# Tuning a minibinder against a bacterial C-deglycosylation enzyme beta subunit

Target, the beta subunit of a bacterial C-deglycosylation enzyme: MLEKPCIQSRGFKNVEREGEIVGFQVNIRSLYYRGLWLSQLRPATVTVNGETYLVEQITWTINGVTYTQSEMAELGDVHWGLLEPATLTVAKEGGLESGSHEIEVNYTYSCSYFPPVADTVLGGTHKRTLILV

Starting binder: PTLEEVFEMALEPALAFARENGLSEAEVRRDVREFFDYIRDYGDLDYFGMDFYKNKNGRYVIDLYFGDDDDAYASFEYDQ

Co-folded model of the target and the binder:
Amino acid sequence: MLEKPCIQSRGFKNVEREGEIVGFQVNIRSLYYRGLWLSQLRPATVTVNGETYLVEQITWTINGVTYTQSEMAELGDVHWGLLEPATLTVAKEGGLESGSHEIEVNYTYSCSYFPPVADTVLGGTHKRTLILV
Amino acid sequence: PTLEEVFEMALEPALAFARENGLSEAEVRRDVREFFDYIRDYGDLDYFGMDFYKNKNGRYVIDLYFGDDDDAYASFEYDQ
């Protein structure tokens, strides 16, 4: 089911900490109908206008709790359900300029409980152009 | 930012898509303007997204979204 886009327009903005812009965020929604345990996720990447940010620059916020991607890999008892929002926050001094940005979010996930060699990996890249105001 | 400023921000990538693919810039401008006129009375302007692609029939498509992607939507198709 792919009727709703993964990347959401709402909430695309720069992130401030102590009066300084330290990055930007984009909201996404889970499209897997059974949802995902966080340990099923492989580290996501975010690409803006062709520039790809490192997996270590990206945190996830789900239900008000923020995780690094290495932390998520160890969480088999935290669930991200169908259409449940997650905020990806990308560390970037100064954030992004106002205007249009081509955003790509790539994440994949295992949907198998078999040993890693037998894992089925699904997911991929989602792309959308968003306006930063 | 004013609605007109957001319109100009949206128009930039739409016209670039038109130029890259030999589409009528005049038609694209008219269609983007029409969508912004339609959403003129909606609230916040930070809910805007666009998709640009070639569909299965070989036609070029500009999809415009406002809100949570279900609040307002328009899809325009073009030939070269």
């Amino acid at each position: 089911m792919l009727e709703k886009p993964c990347i959401q327009s709402r909430g695309f903005k720069n992130v401030e900490r102590e009066g300084e812009i330290v990055g930007f965020q984009v909201n996404i929604r889970s499209l897997y109908y059974r949802g995902l345990w966080l340990s099923q996720l492989r580290p996501a990447t975010v690409t803006v206008n062709g520039e790809t940010y490192l997996v270590e620059q990206i945190t996830w916020t789900i239900n008000g709790v923020t995780y690094t991607q290495s932390e998520m890999a160890e969480l088999g008892d935290v669930h991200w359900g169908l259409l449940e929002p997650a905020t990806l926050t990308v560390a970037k001094e100064g954030g992004l300029e106002s205007g249009s940005h081509e955003i790509e979010v790539n994440y994949t996930y295992s949907c198998s409980y078999f040993p890693p060699v037998a894992d089925t990996v699904l997911g991929g890249t989602h792309k959308r152009t968003l306006i930063l105001v | 930012p004013t609605l007109e400023e957001v319109f100009e921000m949206a128009l930039e990538p739409a016209l670039a898509f038109a130029r890259e693919n030999g589409l009528s810039e005049a038609e694209v401008r008219r269609d983007v303007r029409e969508f912004f006129d339609y959403i003129r009375d909606y609230g916040d302007l930070d809910y805007f997204g666009m998709d640009f692609y070639k569909n299965k029939n070989g036609r070029y498509v500009i999809d415009l979204y406002f809100g949570d992607d279900d609040d307002a939507y328009a899809s325009f198709e073009y030939d070269q």

All structures here are computed models, and every binding outcome is a prediction drawn from them, not a measurement.

## Candidate 1: P1Q/M9Q/G49S

What happens with glutamines at the binder's N-terminus and in its first helix, plus serine in its first strand?

Prediction: The candidate ranks lower than the starting design, our initial reference. Originally, binder P1 rests against target V133, binder M9 lies against target G99 and I131, and the backbone of binder G49 hydrogen-bonds to target S9. The mutant cannot be placed reliably. Losing nonpolar contact may matter, but the three effects cannot be separated.

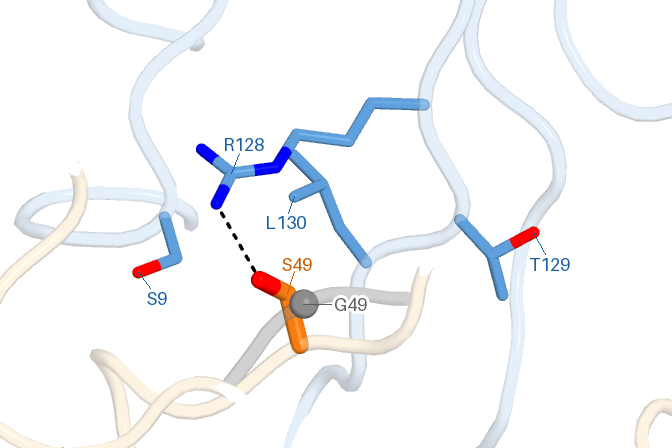
G49S near target S9, R128, T129 and L130, with the old residue in gray, the new in orange and the target's residues in blue. Throughout, dashed lines are the polar contacts of just the one model drawn; the text counts only contacts that most of the models share.

## Candidate 2: Y47W/M50R

How does the binder's first strand respond to a larger ring and a positive charge?

Prediction: Binding is expected to be weaker. In the reference, binder Y47 leans on and hydrogen-bonds to target R10, while binder M50 pairs backbones with target T129 and touches target I131. No dependable arrangement emerges for the mutant, perhaps because arginine brings a charge beside that nonpolar isoleucine.

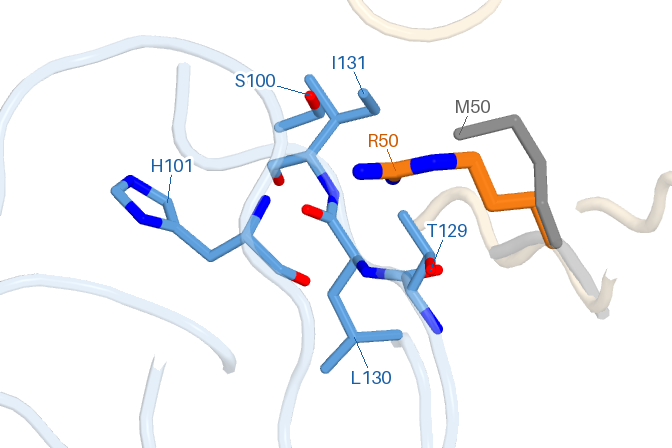
M50R laid onto the reference pose, near target S100, T129 and I131.

## Candidate 3: Y47W/D69Q

What if the same tryptophan comes with a neutral amide in place of a loop aspartate?

Prediction: The ranking is about the same, and the reference stays. Binder W47 still lies against target R10, without the hydrogen bond. Binder Q69 trades target P5 and a salt bridge with R128 for contacts with K4 and R29. Binder D51 also loses its bridge to target R128, and binder F48 its backbone bond to target I131. A new bridge from binder D70 to target R128 may compensate.

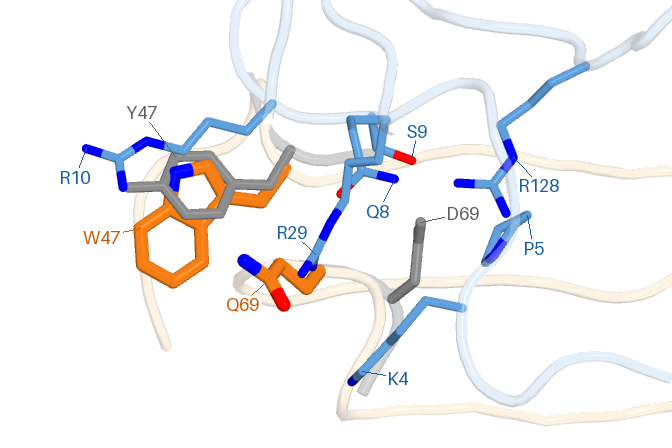
D69Q and Y47W with target K4, P5, R10, R29 and R128.

## Candidate 4: M9Q/A10V/D51E

What follows from glutamine and valine in the binder's first helix and a longer acid in its first strand?

Prediction: By the model, this candidate is less likely to bind. The reference has binder M9 against target G99 and I131, binder A10 grazing that isoleucine, and binder D51 salt-bridged to target R128. The mutant's placement is uncertain, so added polarity, bulk and reach all remain possible causes.

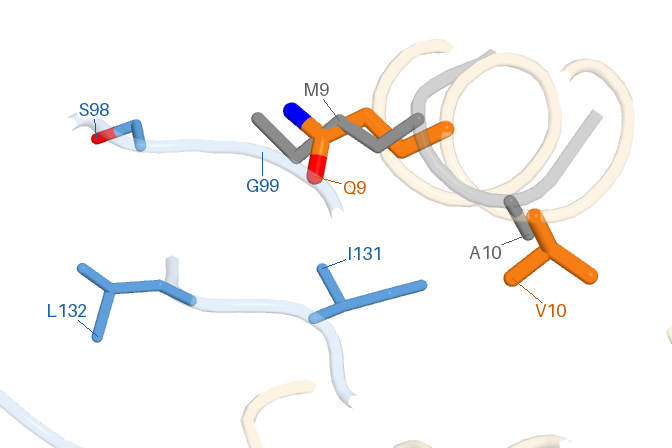
M9Q and A10V beside target S98, G99, I131 and L132.

## Candidate 5: P1G/L3K/G67P

Suppose the binder begins with glycine, gains lysine in its first helix and takes proline in a loop: how does it fare?

Prediction: It ranks far higher and becomes the reference. Binder G1 gives up proline's contact with target V133, which binder K3 now brushes, and binder position 67 goes from skimming target S9 to skimming R10.

The binder also shifts. Its V6 settles against target S98 and V133, and its A10 replaces its M9 against target I131, while binder Y47 and D68 lose their polar links to target R10. A better-seated helix plausibly explains the gain, though no single mutation can be credited.

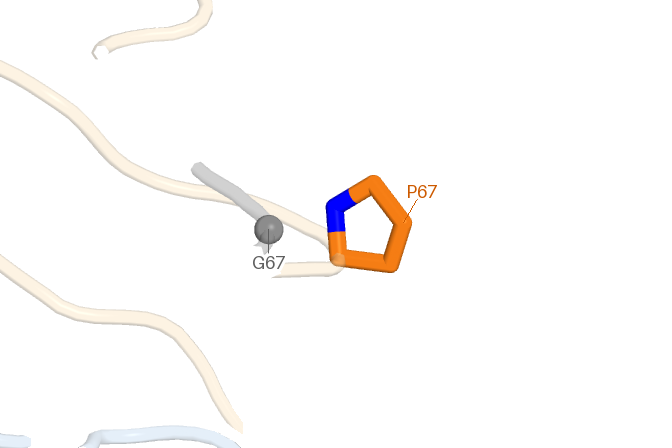
G67P, with no target residue near enough to draw.

## Candidate 6: L45K

What does exchanging a binder loop leucine for lysine do?

Prediction: The mutation is expected to reduce affinity sharply. Binder L45 sits against target V133, and with lysine the model finds no convincing complex. Valine offers a charged group no side-chain partner, which suggests that this spot needs a nonpolar residue.

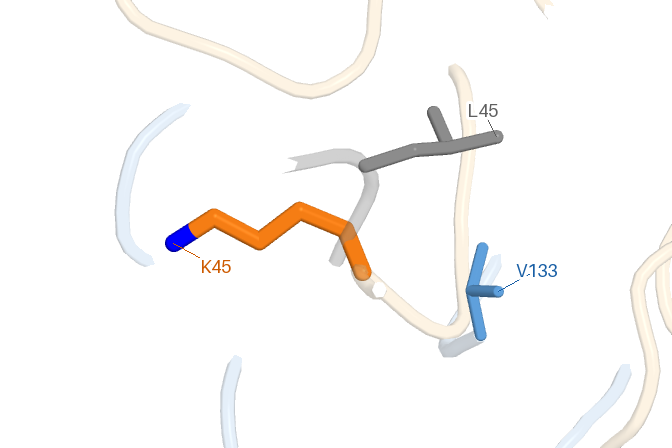
L45K superimposed on the reference pose, beside target V133.

## Candidate 7: V6S/Y47R/F48I

How does a helix serine combine with replacing two aromatic residues in the binder's first strand?

Prediction: The candidate is much less likely to bind, by the model. In the reference, binder V6 meets target S98 and V133, binder Y47 meets target S9 and R10, and binder F48 covers target I131 and V133. The mutant has no trustworthy placement. It may lose nonpolar coverage, and its new arginine could repel target R10.

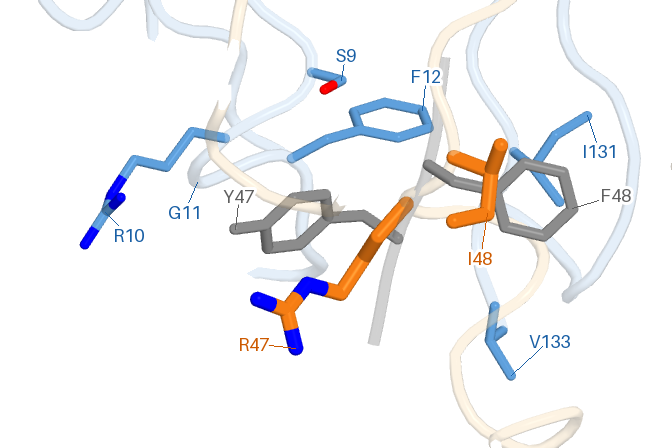
Y47R and F48I laid onto the reference pose, near target S9, R10, I131 and V133.

## Candidate 8: A10F

What if an alanine in the binder's first helix grows into phenylalanine?

Prediction: Modelled binding is far weaker. Binder A10 fits against target I131, whereas the mutant cannot be positioned with confidence. Both side chains are nonpolar, so size is the likely issue: a methyl group lets the helix approach closely, while a ring probably lacks room.

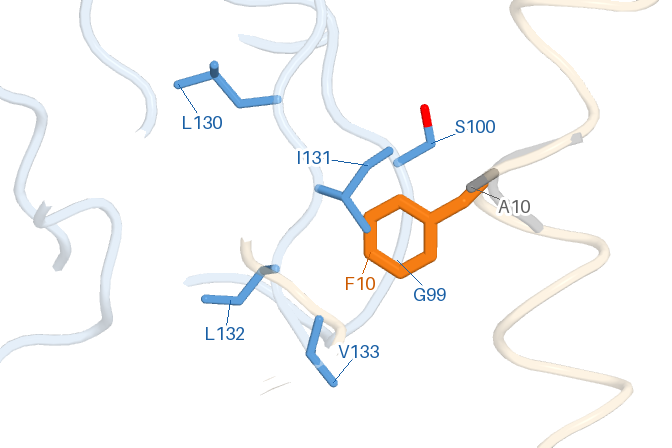
A10F overlaid on the reference pose, near target G99, S100 and I131.

## Candidate 9: L45Y/P67Q

Where do tyrosine and glutamine in the binder's loops leave the ranking?

Prediction: This pair ranks far lower. The reference sets binder L45 against target V133, with binder P67 just reaching target R10. The mutant's binding mode is unresolved. Tyrosine may fit poorly beside the valine, or removing proline may loosen a useful loop shape.

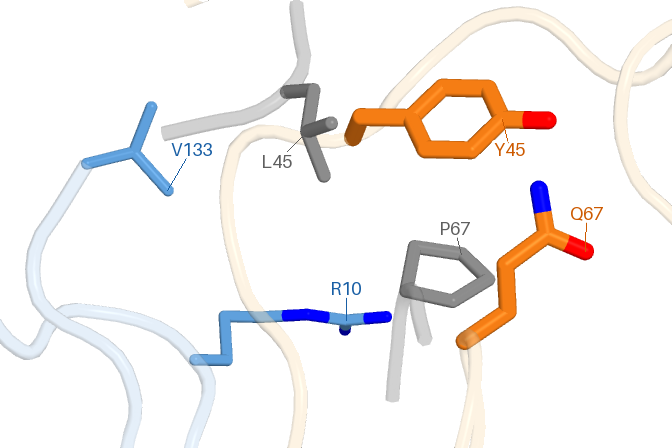
L45Y and P67Q with target R10 and V133.

## Candidate 10: G49A

What difference does one added methyl group make in the binder's first strand?

Prediction: It is expected to enhance affinity, and G49A joins the reference. Like the glycine, binder A49 lightly contacts target S9, T129 and L130, and it now grazes R128 too. Binder D69 stops nestling against that arginine. These small changes explain little, but alanine is less flexible than glycine and may steady the strand between binder F48 and M50, which both pair with the target's backbone.

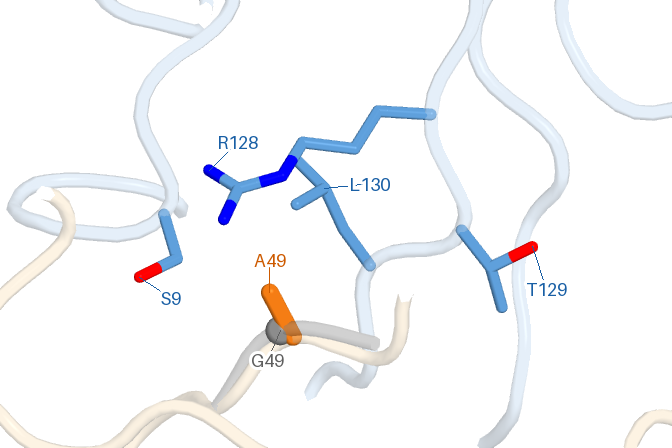
G49A among target S9, R128, T129 and L130.

## Candidate 11: L45Y/D68Q

How does the binder's loop tyrosine fare when paired with an aspartate-to-glutamine swap?

Prediction: The result is expected to be a much weaker binder. Its Y45 only skims target V133, where leucine sat snugly. Binder Q68 and Y47 gain hydrogen bonds to target R10, but the helix contacts change: binder V6 and A10 lose their hold, while binder M9 and P13 meet target I131 and S100. Both candidates containing L45Y fall steeply, casting suspicion on tyrosine without isolating it.

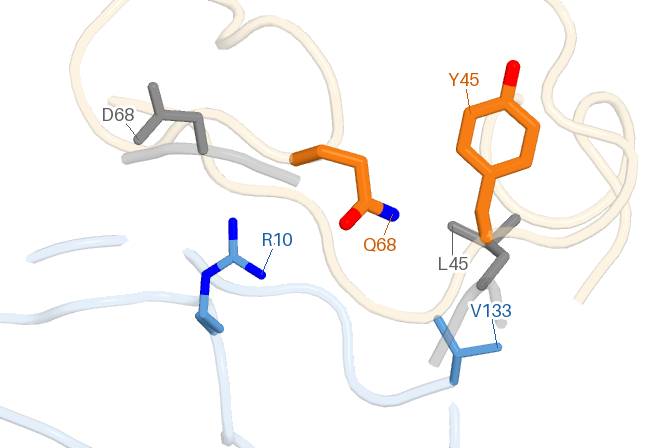
L45Y and D68Q beside target V133 and R10.

## Candidate 12: M50I/D51M

What comes of isoleucine and methionine side by side in the binder's first strand?

Prediction: Computed binding is much weaker. Binder I50 keeps the backbone bond to target T129, but rests on that threonine instead of target I131. Binder M51 touches target M1 and R128 and cannot form aspartate's salt bridge. Binder V6 and A10 again give way to M9 and P13. Either the missing charge or the altered nonpolar fit could be responsible.

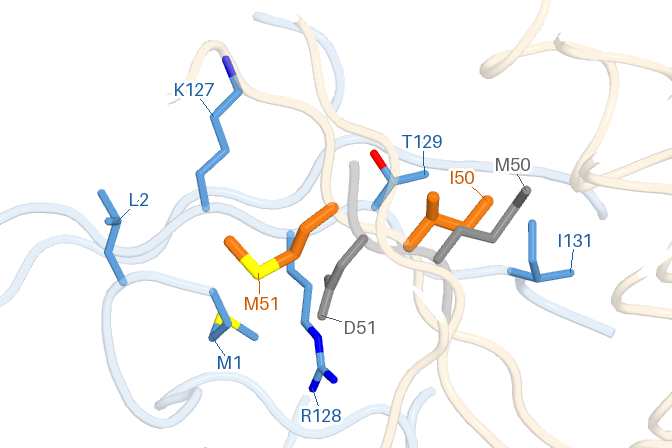
D51M and M50I with target M1, L2, R128, T129 and I131.

## Candidate 13: D46E/F48I

What if a binder loop acid lengthens while the nearby strand phenylalanine becomes isoleucine?

Prediction: The candidate ranks far below the reference. Binder D46 and F48 form backbone hydrogen bonds with target V133 and I131, respectively, and the mutant loses both. Binder E46 merely rests against the valine, and binder I48 makes only glancing contacts. The binder shifts, giving up the contacts of its V6 and A10. Phenylalanine's broad ring may help keep the strands aligned, although D46E could also contribute.

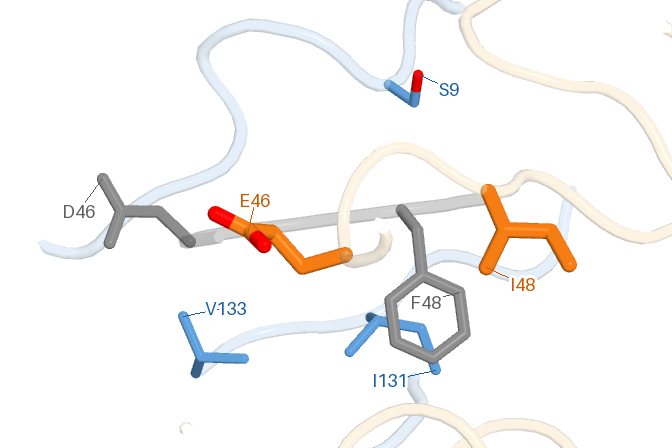
F48I and D46E near target S9, I131 and V133.

## Candidate 14: Y38A/D71E

What is the effect of trimming a tyrosine in the binder's second helix and extending a loop acid?

Prediction: The model finds this candidate more likely to bind, so both mutations are carried forward. Neither position makes lasting contact with the target before or after. The contacts therefore do not explain the gain, and neither mutation can be singled out.

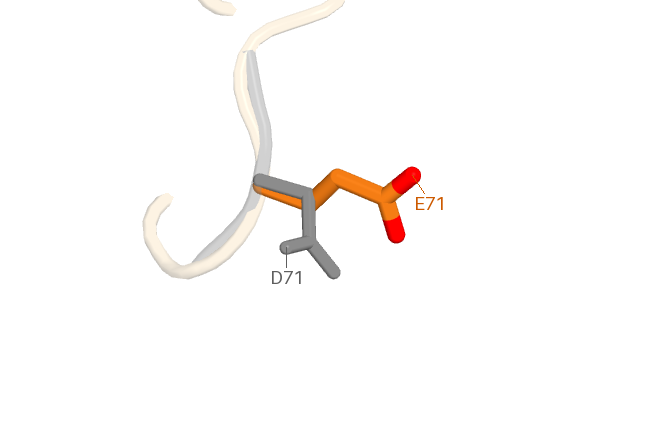
D71E, with no target residue close enough to appear.

## Candidate 15: V6I

How does the binder's first helix take one extra carbon on a valine?

Prediction: A large drop in affinity is expected. Binder V6 contacts both target S98 and V133, but isoleucine keeps only the latter. Binder M9 also replaces A10 against target I131. The fit appears so close that even a conservative enlargement changes how the helix sits.

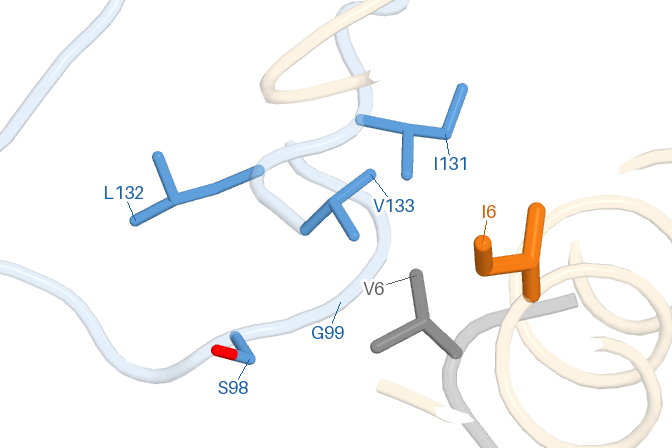
V6I beside target S98, G99, I131 and V133.

## Candidate 16: A10L/P13E

What do leucine and glutamate bring farther along that helix?

Prediction: They make binding far less likely, by the model. Binder A10 lies against target I131 in the reference, and binder P13 brushes target S100 and T129. No reliable complex emerges for the mutant. Crowding at binder position 10 would agree with A10F, though the new charge or the loss of proline may matter too.

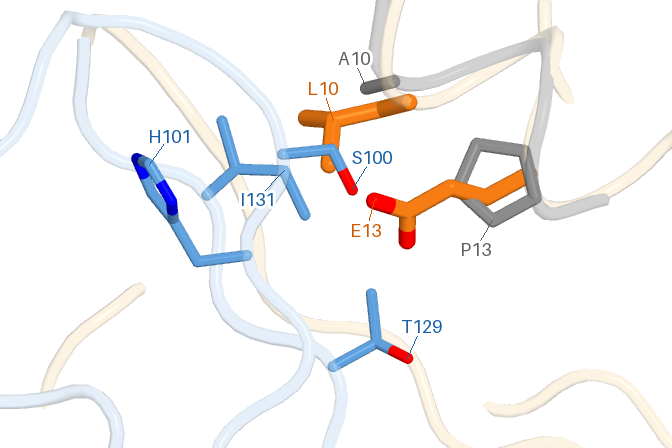
P13E and A10L laid onto the reference pose, near target S100, H101, T129 and I131.

## Candidate 17: D51Q

What happens when the aspartate in the binder's first strand becomes glutamine?

Prediction: The mutant ranks lower. Binder D51 forms a salt bridge with target R128, whereas glutamine hydrogen-bonds to the backbone of target K127. Binder Y47 and D69 gain hydrogen bonds to target R10 and R128, and binder Y53 loses its bond to target M1. The new bonds seem not to make up for the lost charge pair.

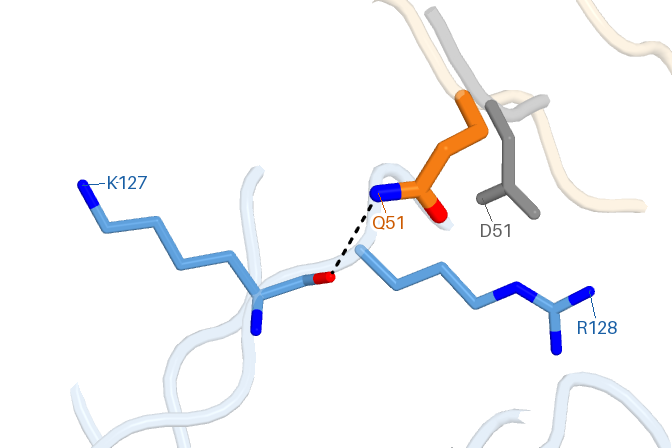
D51Q with target K127 and R128.

## Candidate 18: F48Q/A49Q

How do two adjacent glutamines affect the binder's first strand?

Prediction: This candidate is expected to bind far more weakly. Binder F48 pairs backbones with target I131 and covers both it and V133, while binder A49 sits lightly beside target S9, T129 and L130. The model cannot settle the mutant on the target. An amide probably replaces the nonpolar ring poorly, and glutamine may be too large for alanine's place.

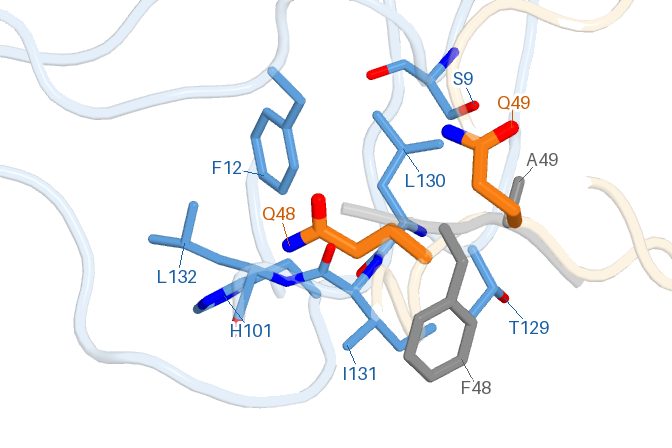
F48Q and A49Q overlaid on the reference pose, near target S9, T129, L130 and I131.

## What this target wants from a binder

The best design overall carries P1G/L3K/Y38A/G49A/G67P/D71E and ranks far higher than the start, with a confidently modelled interface.

Final binder: GTKEEVFEMALEPALAFARENGLSEAEVRRDVREFFDAIRDYGDLDYFAMDFYKNKNGRYVIDLYFPDDDEAYASFEYDQ

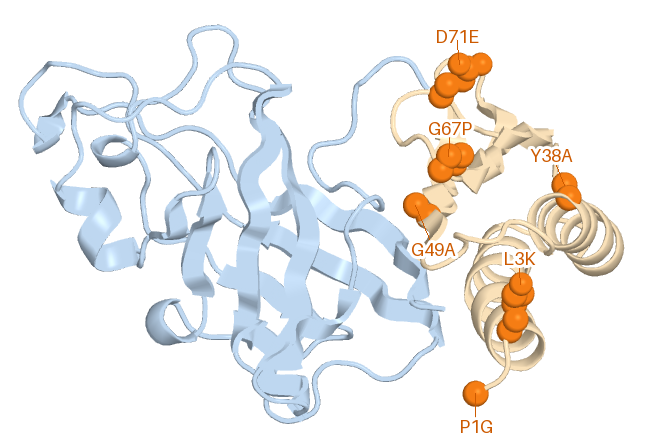
The final complex, with the target in pale blue, the binder in pale orange and side chains that differ from the start as orange spheres.

The predictions favor a binder that pairs with the target's C-terminal stretch, through backbone hydrogen bonds from binder D46, F48 and M50 to target V133, I131 and T129. They prefer nonpolar side chains of the right size around target I131 and V133: leucine at binder position 45, phenylalanine at 48, methionine at 50, and compact valine and alanine at helix positions 6 and 10. Alanine is preferred to glycine at binder position 49.

Beside this patch, the favored design offers acids to the target's arginines. Binder D51 and D69 bridge to target R128, and binder D70 to target R29, with the clearest evidence for D51. Binder Y47 and Y53 add contacts with target R10 and M1.

The predictions disfavor enlarging binder positions 6 or 10, placing lysine at 45, or neutralizing 51. Replacements at 48 and 50 also fare poorly, though always alongside other mutations. The predicted gains come from positions at the fringe of the interface or away from it, with the central side chains left intact.